Mutating a minibinder against YdbB

The target was the uncharacterized protein YdbB from Bacillus subtilis.

Target sequence: MSKMQNLLAIANEVKEKHANFSISEVNDHCVRLAVFTGEYDWHHHPDSDELFIVLEGELLIDFKDKETAVLKANDSLLIPKGTVHRTRSYVRTVNLCVEHKQAETVIIEEQPC

Starting binder sequence: QIRFPSGRLNRMTREEFARFLERLNEAKGVRITRADVGYDPMELIREVRRRGELDKLRAFLEQ

Predicted complex (target, then binder):
């Protein structure tokens, strides 16, 4: 039987600097709660969309061909499949991510050196 | 480019991820702890890539 969840209370239990784990599944999709500060690698999901919803802090989403999106609490943004992006945050940021349970990831390996 | 079935990792609860990490370490000899990666699959992927062990993670996920 499912239980009520307080999302920020769950986030407050995270002592690690980085967390990104599933809190619910809805049909073929999972809902993940993320707590992090830092920068993720460039990547895309060739066959699935990804929805970001920010609960706390500030999430920056970089793209190759358009301006960086800046999401604050209560902002959301859908990243269509095949869209190369990366996420950054420089303050403690809590967000939800909704995506398909069978998502695949293609990581873009481009190093200056 | 590196492609892998990330959905397998992204579906895990916090407790499932911790147990997965233990099983990965036991089965493949990868010595990565939660101090290294927290509860974050993307940090796990980054760390195994850094160590040159991405094939081990991919193989374990595909079992």
């Amino acid at each position: 039987m499912s239980k009520m969840q307080n999302l920020l209370a769950i986030a407050n239990e995270v002592k690690e600097k980085h967390a990104n784990f599933s809190i619910s599944e809805v049909n073929d999709h999972c809902v993940r709660l993320a707590v992090f500060t830092g920068e993720y690698d460039w990547h895309h999901h060739p066959d699935s969309d990804e929805l970001f919803i920010v609960l706390e802090g500030e999430l920056l989403i970089d793209f190759k061909d358009k301006e960086t999106a800046v999401l604050k609490a209560n902002d959301s943004l859908l990243i269509p499949k095949g869209t190369v992006h990366r996420t950054r945050s420089y303050v403690r940021t809590v967000n939800l991510c909704v995506e398909h349970k069978q998502a695949e990831t293609v990581i873009i390996e481009e190093q200056p050196c | 480019q590196i492609r892998f079935p990330s959905g397998r990792l992204n579906r895990m609860t916090r407790e499932e991820f911790a147990r997965f990490l233990e099983r990965l370490n036991e089965a493949k000899g990868v010595r990565i702890t939660r101090a290294d990666v927290g509860y974050d699959p993307m940090e796990l992927i980054r760390e195994v890539r850094r160590r040159g062990e991405l094939d081990k993670l991919r193989a374990f996920l595909e079992q």

All structures and effects on binding described here were computed, not measured.

1. The design with R11S and T13S ranked about level with the start, which remained the running best. In the binder's first helix, Ser11 still touched the target's Cys30 but gave up arginine's salt bridge to Glu25. Removing a positive charge beside target Lys101 may have compensated. Binder loop residue 13 only grazed the target in either form.

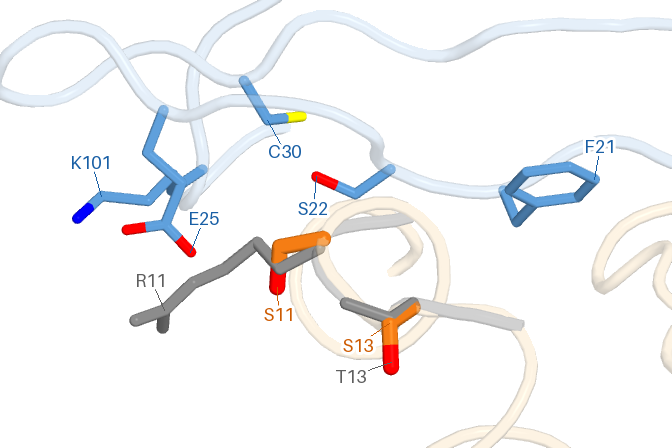
R11S and T13S near target Phe21, Ser22, Glu25 and Lys101, with old side chains gray, new ones orange and target residues blue. In every panel, a dashed line is a polar contact in that particular model; the text follows the consensus of the predictions, so the two can differ.

2. With the loop mutations F4L and P5E, the design ranked probably worse and was set aside. The binder's Leu4 kept a backbone hydrogen bond to target Thr105 but lost the ring's packing against Thr105 and Ile107, suggesting that leucine covered this patch less well. Binder position 5 stayed peripheral.

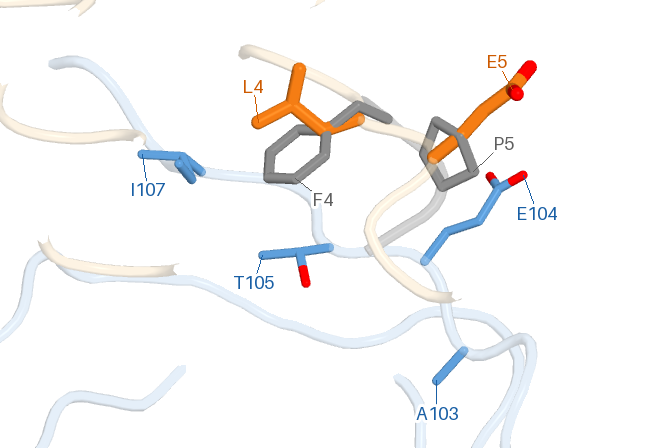
F4L and P5E beside target Ala103, Glu104, Thr105 and Ile107.

3. R3L and T13Y were predicted to impair binding and were dropped. In the binder's opening loop, Leu3 rested against target Glu104 but could not replace arginine's salt bridge to it. The binder's Tyr13 gained contact with target Ser22 and Ile23, while its Arg11 lost bonds to target Ser22 and Glu25. Lost charge or added bulk could have been responsible.

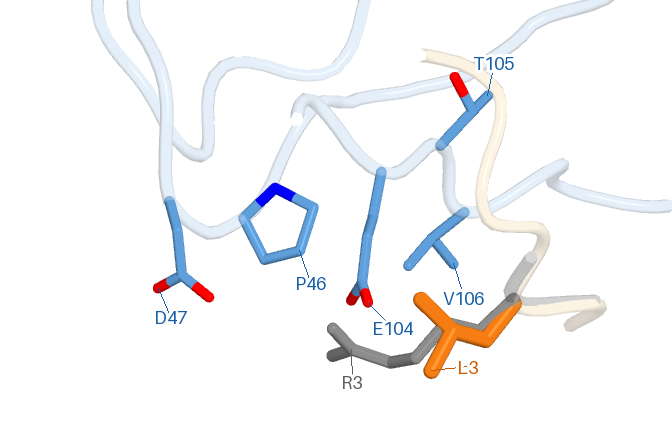
R3L among target Pro46, Asp47, Glu104 and Val106.

4. The design carrying N10E and Y39V ranked far worse and was discarded. Previously, the binder's Asn10 had hydrogen-bonded to target Glu99, and its loop residue Tyr39 had lain against target Glu16 and Ala19, with backbone bonds to His18 and Asn20. No reliable binding position emerged, so repulsion from Glu99 and lost aromatic packing remained only possible causes.

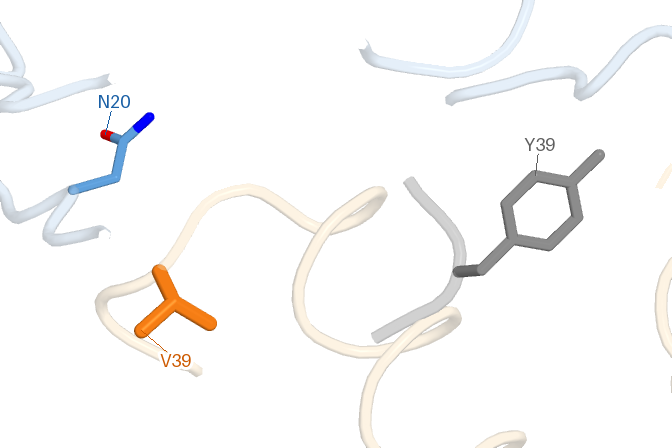
Y39V near target Asn20, with the old binder superimposed on the new pose.

5. I2E and R11N were predicted to be harmless but offered no gain, so the running best stood. The binder's Glu2 lost isoleucine's backbone bond to target Ile107 and its contact with Glu109. Binder Asn11 met target Glu25 with a hydrogen bond instead of a salt bridge, again suggesting that arginine was dispensable there.

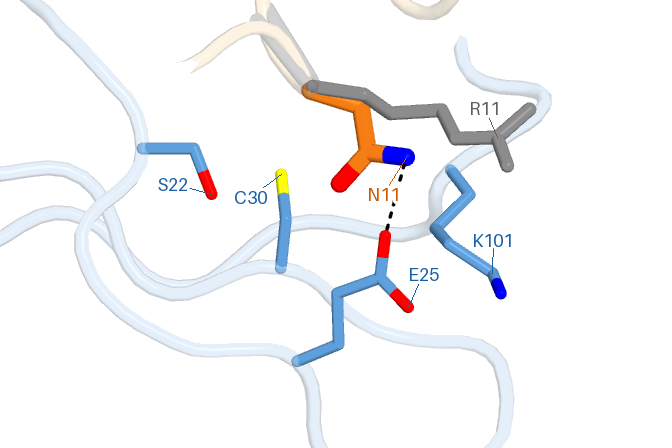
R11N with target Ser22, Glu25, Cys30 and Lys101.

6. Combining T13L with R14Y gave a lower-ranking design, which was not kept. Arg14, in the binder's second helix, had paired with target Glu13 and leaned on Phe21. The new complex was too uncertain for contacts to explain the result, although a larger residue at binder position 13 had again accompanied a decline.

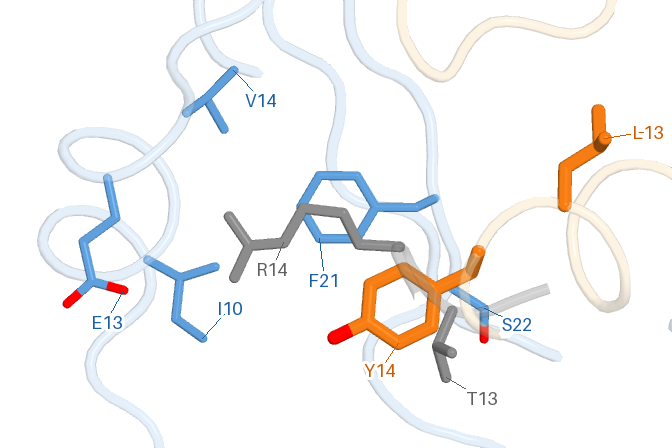
R14Y and T13L near target Glu13, Val14, Phe21 and Ser22.

7. P5L and R14K left the ranking about unchanged and were not adopted. The binder's Lys14 stayed against target Phe21 without the salt bridge to Glu13, and its Leu5 gained packing with target Glu104. Either that bridge mattered little or the gains and losses balanced.

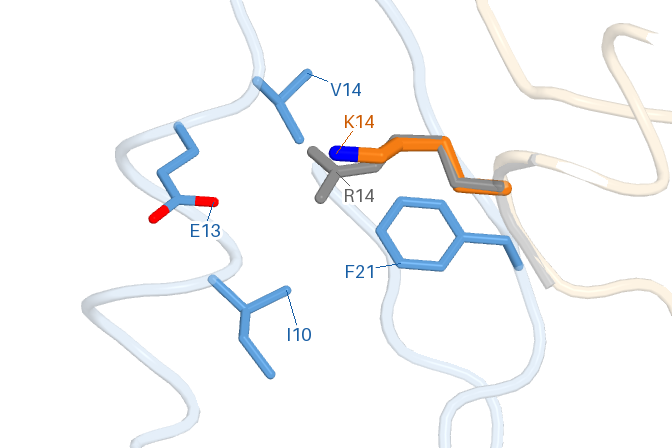
R14K beside target Ile10, Glu13, Val14 and Phe21.

8. The design with E43M and E62Q ranked slightly higher and became the running best. In the binder's third helix, Glu43 had touched target His18, whereas methionine reached both His18 and Tyr40. A flexible, nonpolar side chain plausibly suited these rings better than a carboxylate. Binder position 62, in the fourth helix, made no lasting target contact, though its contribution was not isolated.

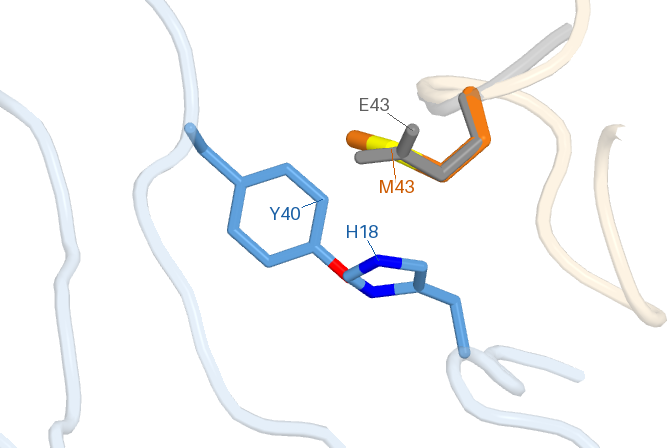
E43M next to target His18 and Tyr40.

9. S6T and R8E, both in the first helix, were predicted to improve binding slightly and were carried forward. The binder's Thr6 preserved serine's hydrogen bonds to target Ala103 and the Thr105 side chain, and added packing against Thr105, presumably through its extra methyl group. Binder residue 8 merely brushed target Lys101 before and after, although a negative charge may have suited that neighbor.

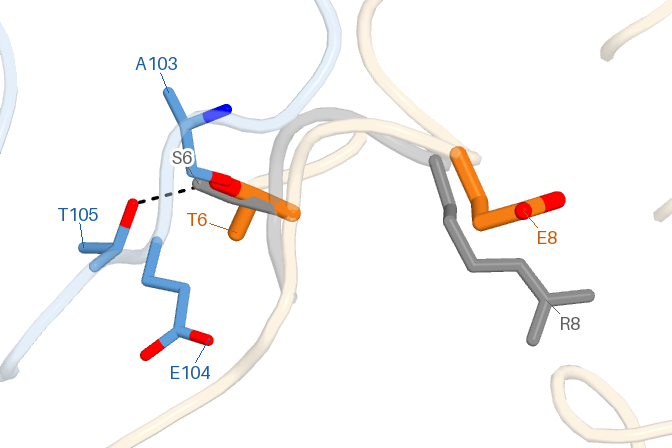
S6T and R8E with target Ala103, Glu104 and Thr105.

10. With N10Y and I45L added, the design was predicted to bind better and became the running best. The binder's Tyr10 gave up the hydrogen bond to target Glu99, stayed against Arg32, and gained packing with Asn20 and a backbone bond to Ser22. In its third helix, Leu45 settled against target Thr105 and Ile107, where isoleucine had hardly reached Ile107. A closer fit at either site could have explained the gain.

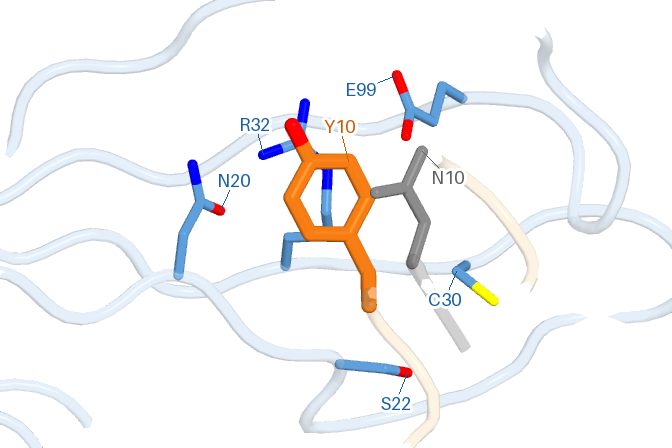
N10Y among target Asn20, Ser22, Arg32 and Glu99.

11. L24F and A35E were together predicted to be helpful, and both were retained. Neither binder position, in the second helix and a loop respectively, steadily touched the target before or after. Elsewhere, the binder's Arg46 and Arg49 gained packing with target Glu39 and Gln111. An indirect effect on the binder's shape was possible, but the contacts did not establish a cause.

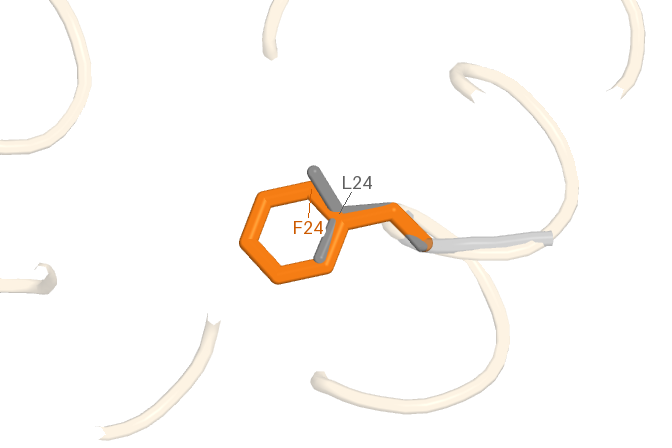
L24F, with no target residue close enough to be drawn.

12. The design bearing T6R and L45V ranked far lower and was rejected. The binder's Arg6 formed salt bridges with target Glu50 and Glu99 but approached the like-charged Arg32, and binder Tyr10 lost its hold on target Asn20 and Ser22. The binder's shorter Val45 surrendered leucine's packing with target Thr105 and Ile107. The new ion pairs apparently could not offset the disturbed fit.

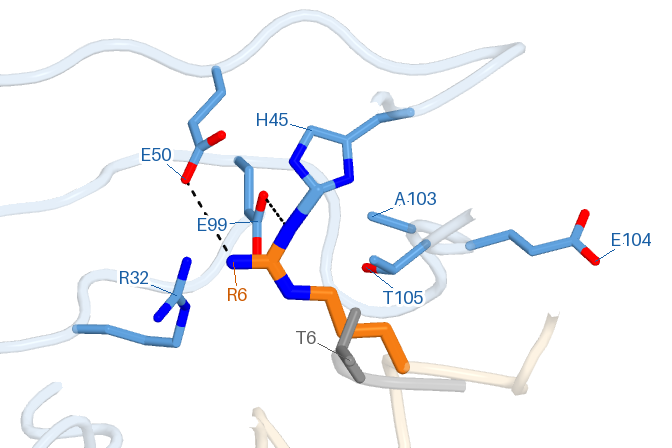
T6R among target Arg32, His45, Glu50, Glu99 and Thr105.

13. R11N paired with D40S was predicted to be harmful, leaving the running best unchanged. The binder's loop residue Asp40 had nestled against target His18, Ala19, Asn20 and Tyr40, hydrogen-bonding to the tyrosine. Serine retained only His18 and Ala19. Since R11N had been tolerated earlier, albeit in another background, D40S was the likelier cause.

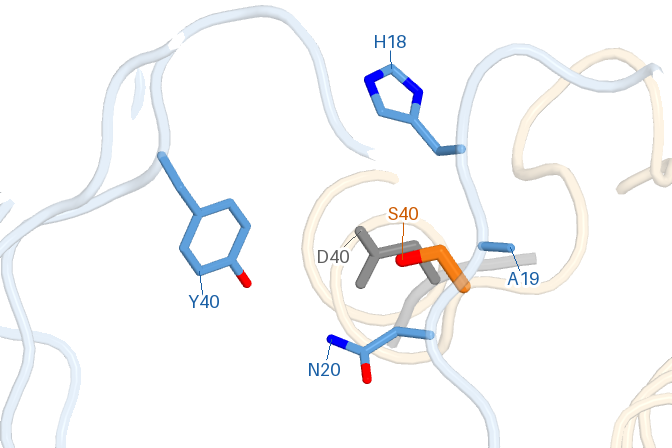
D40S beside target His18, Ala19, Asn20 and Tyr40.

14. With Y10T and R49K, the design was predicted to bind worse and was not kept. The binder's Thr10 had the same partners as tyrosine but presumably covered less surface. In its third helix, Lys49 kept the salt bridge to target Asp41 and added one to Glu110, yet lost arginine's packing against Asp41 and Gln111. Reduced packing at either site may have outweighed the new bridge.

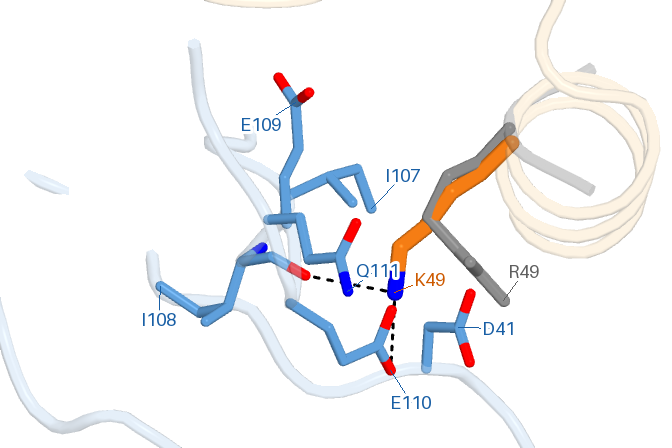
R49K with target Asp41, Ile107, Glu110 and Gln111.

The best overall was design 11, which ranked far higher than the start and had a confidently predicted interface. It carried S6T, R8E, N10Y, L24F, A35E, E43M, I45L and E62Q.

Final binder sequence: QIRFPTGELYRMTREEFARFLERFNEAKGVRITREDVGYDPMMLLREVRRRGELDKLRAFLQQ

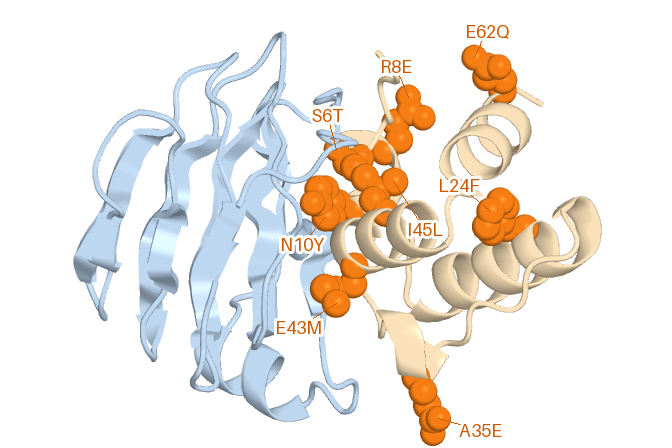
The final complex, with the target pale blue, the binder pale orange and side chains differing from the start as orange spheres.

The predictions favored close packing supported by hydrogen bonds, although paired mutations left individual preferences as inferences. Along the target's loop from Ala103 to Ile107, they favored a binder with threonine at 6, leucine at 45 and probably phenylalanine at 4. Around target His18, Asn20, Arg32 and Tyr40, they favored aromatic binder residues at 10 and 39, aspartate at 40 and nonpolar methionine at 43. Arginines at binder positions 3 and 49 suited the target's acidic Glu104 and Asp41, while the binder's Phe24 and Glu35 were favored together without direct contact. Binder position 11 tolerated smaller polar residues, and 14 accepted lysine. The predictions argued against bulk at binder positions 6 and 13, an acid at 10, tyrosine at 14, and smaller side chains at 39, 40 and 45, and against trading established packing for extra salt bridges.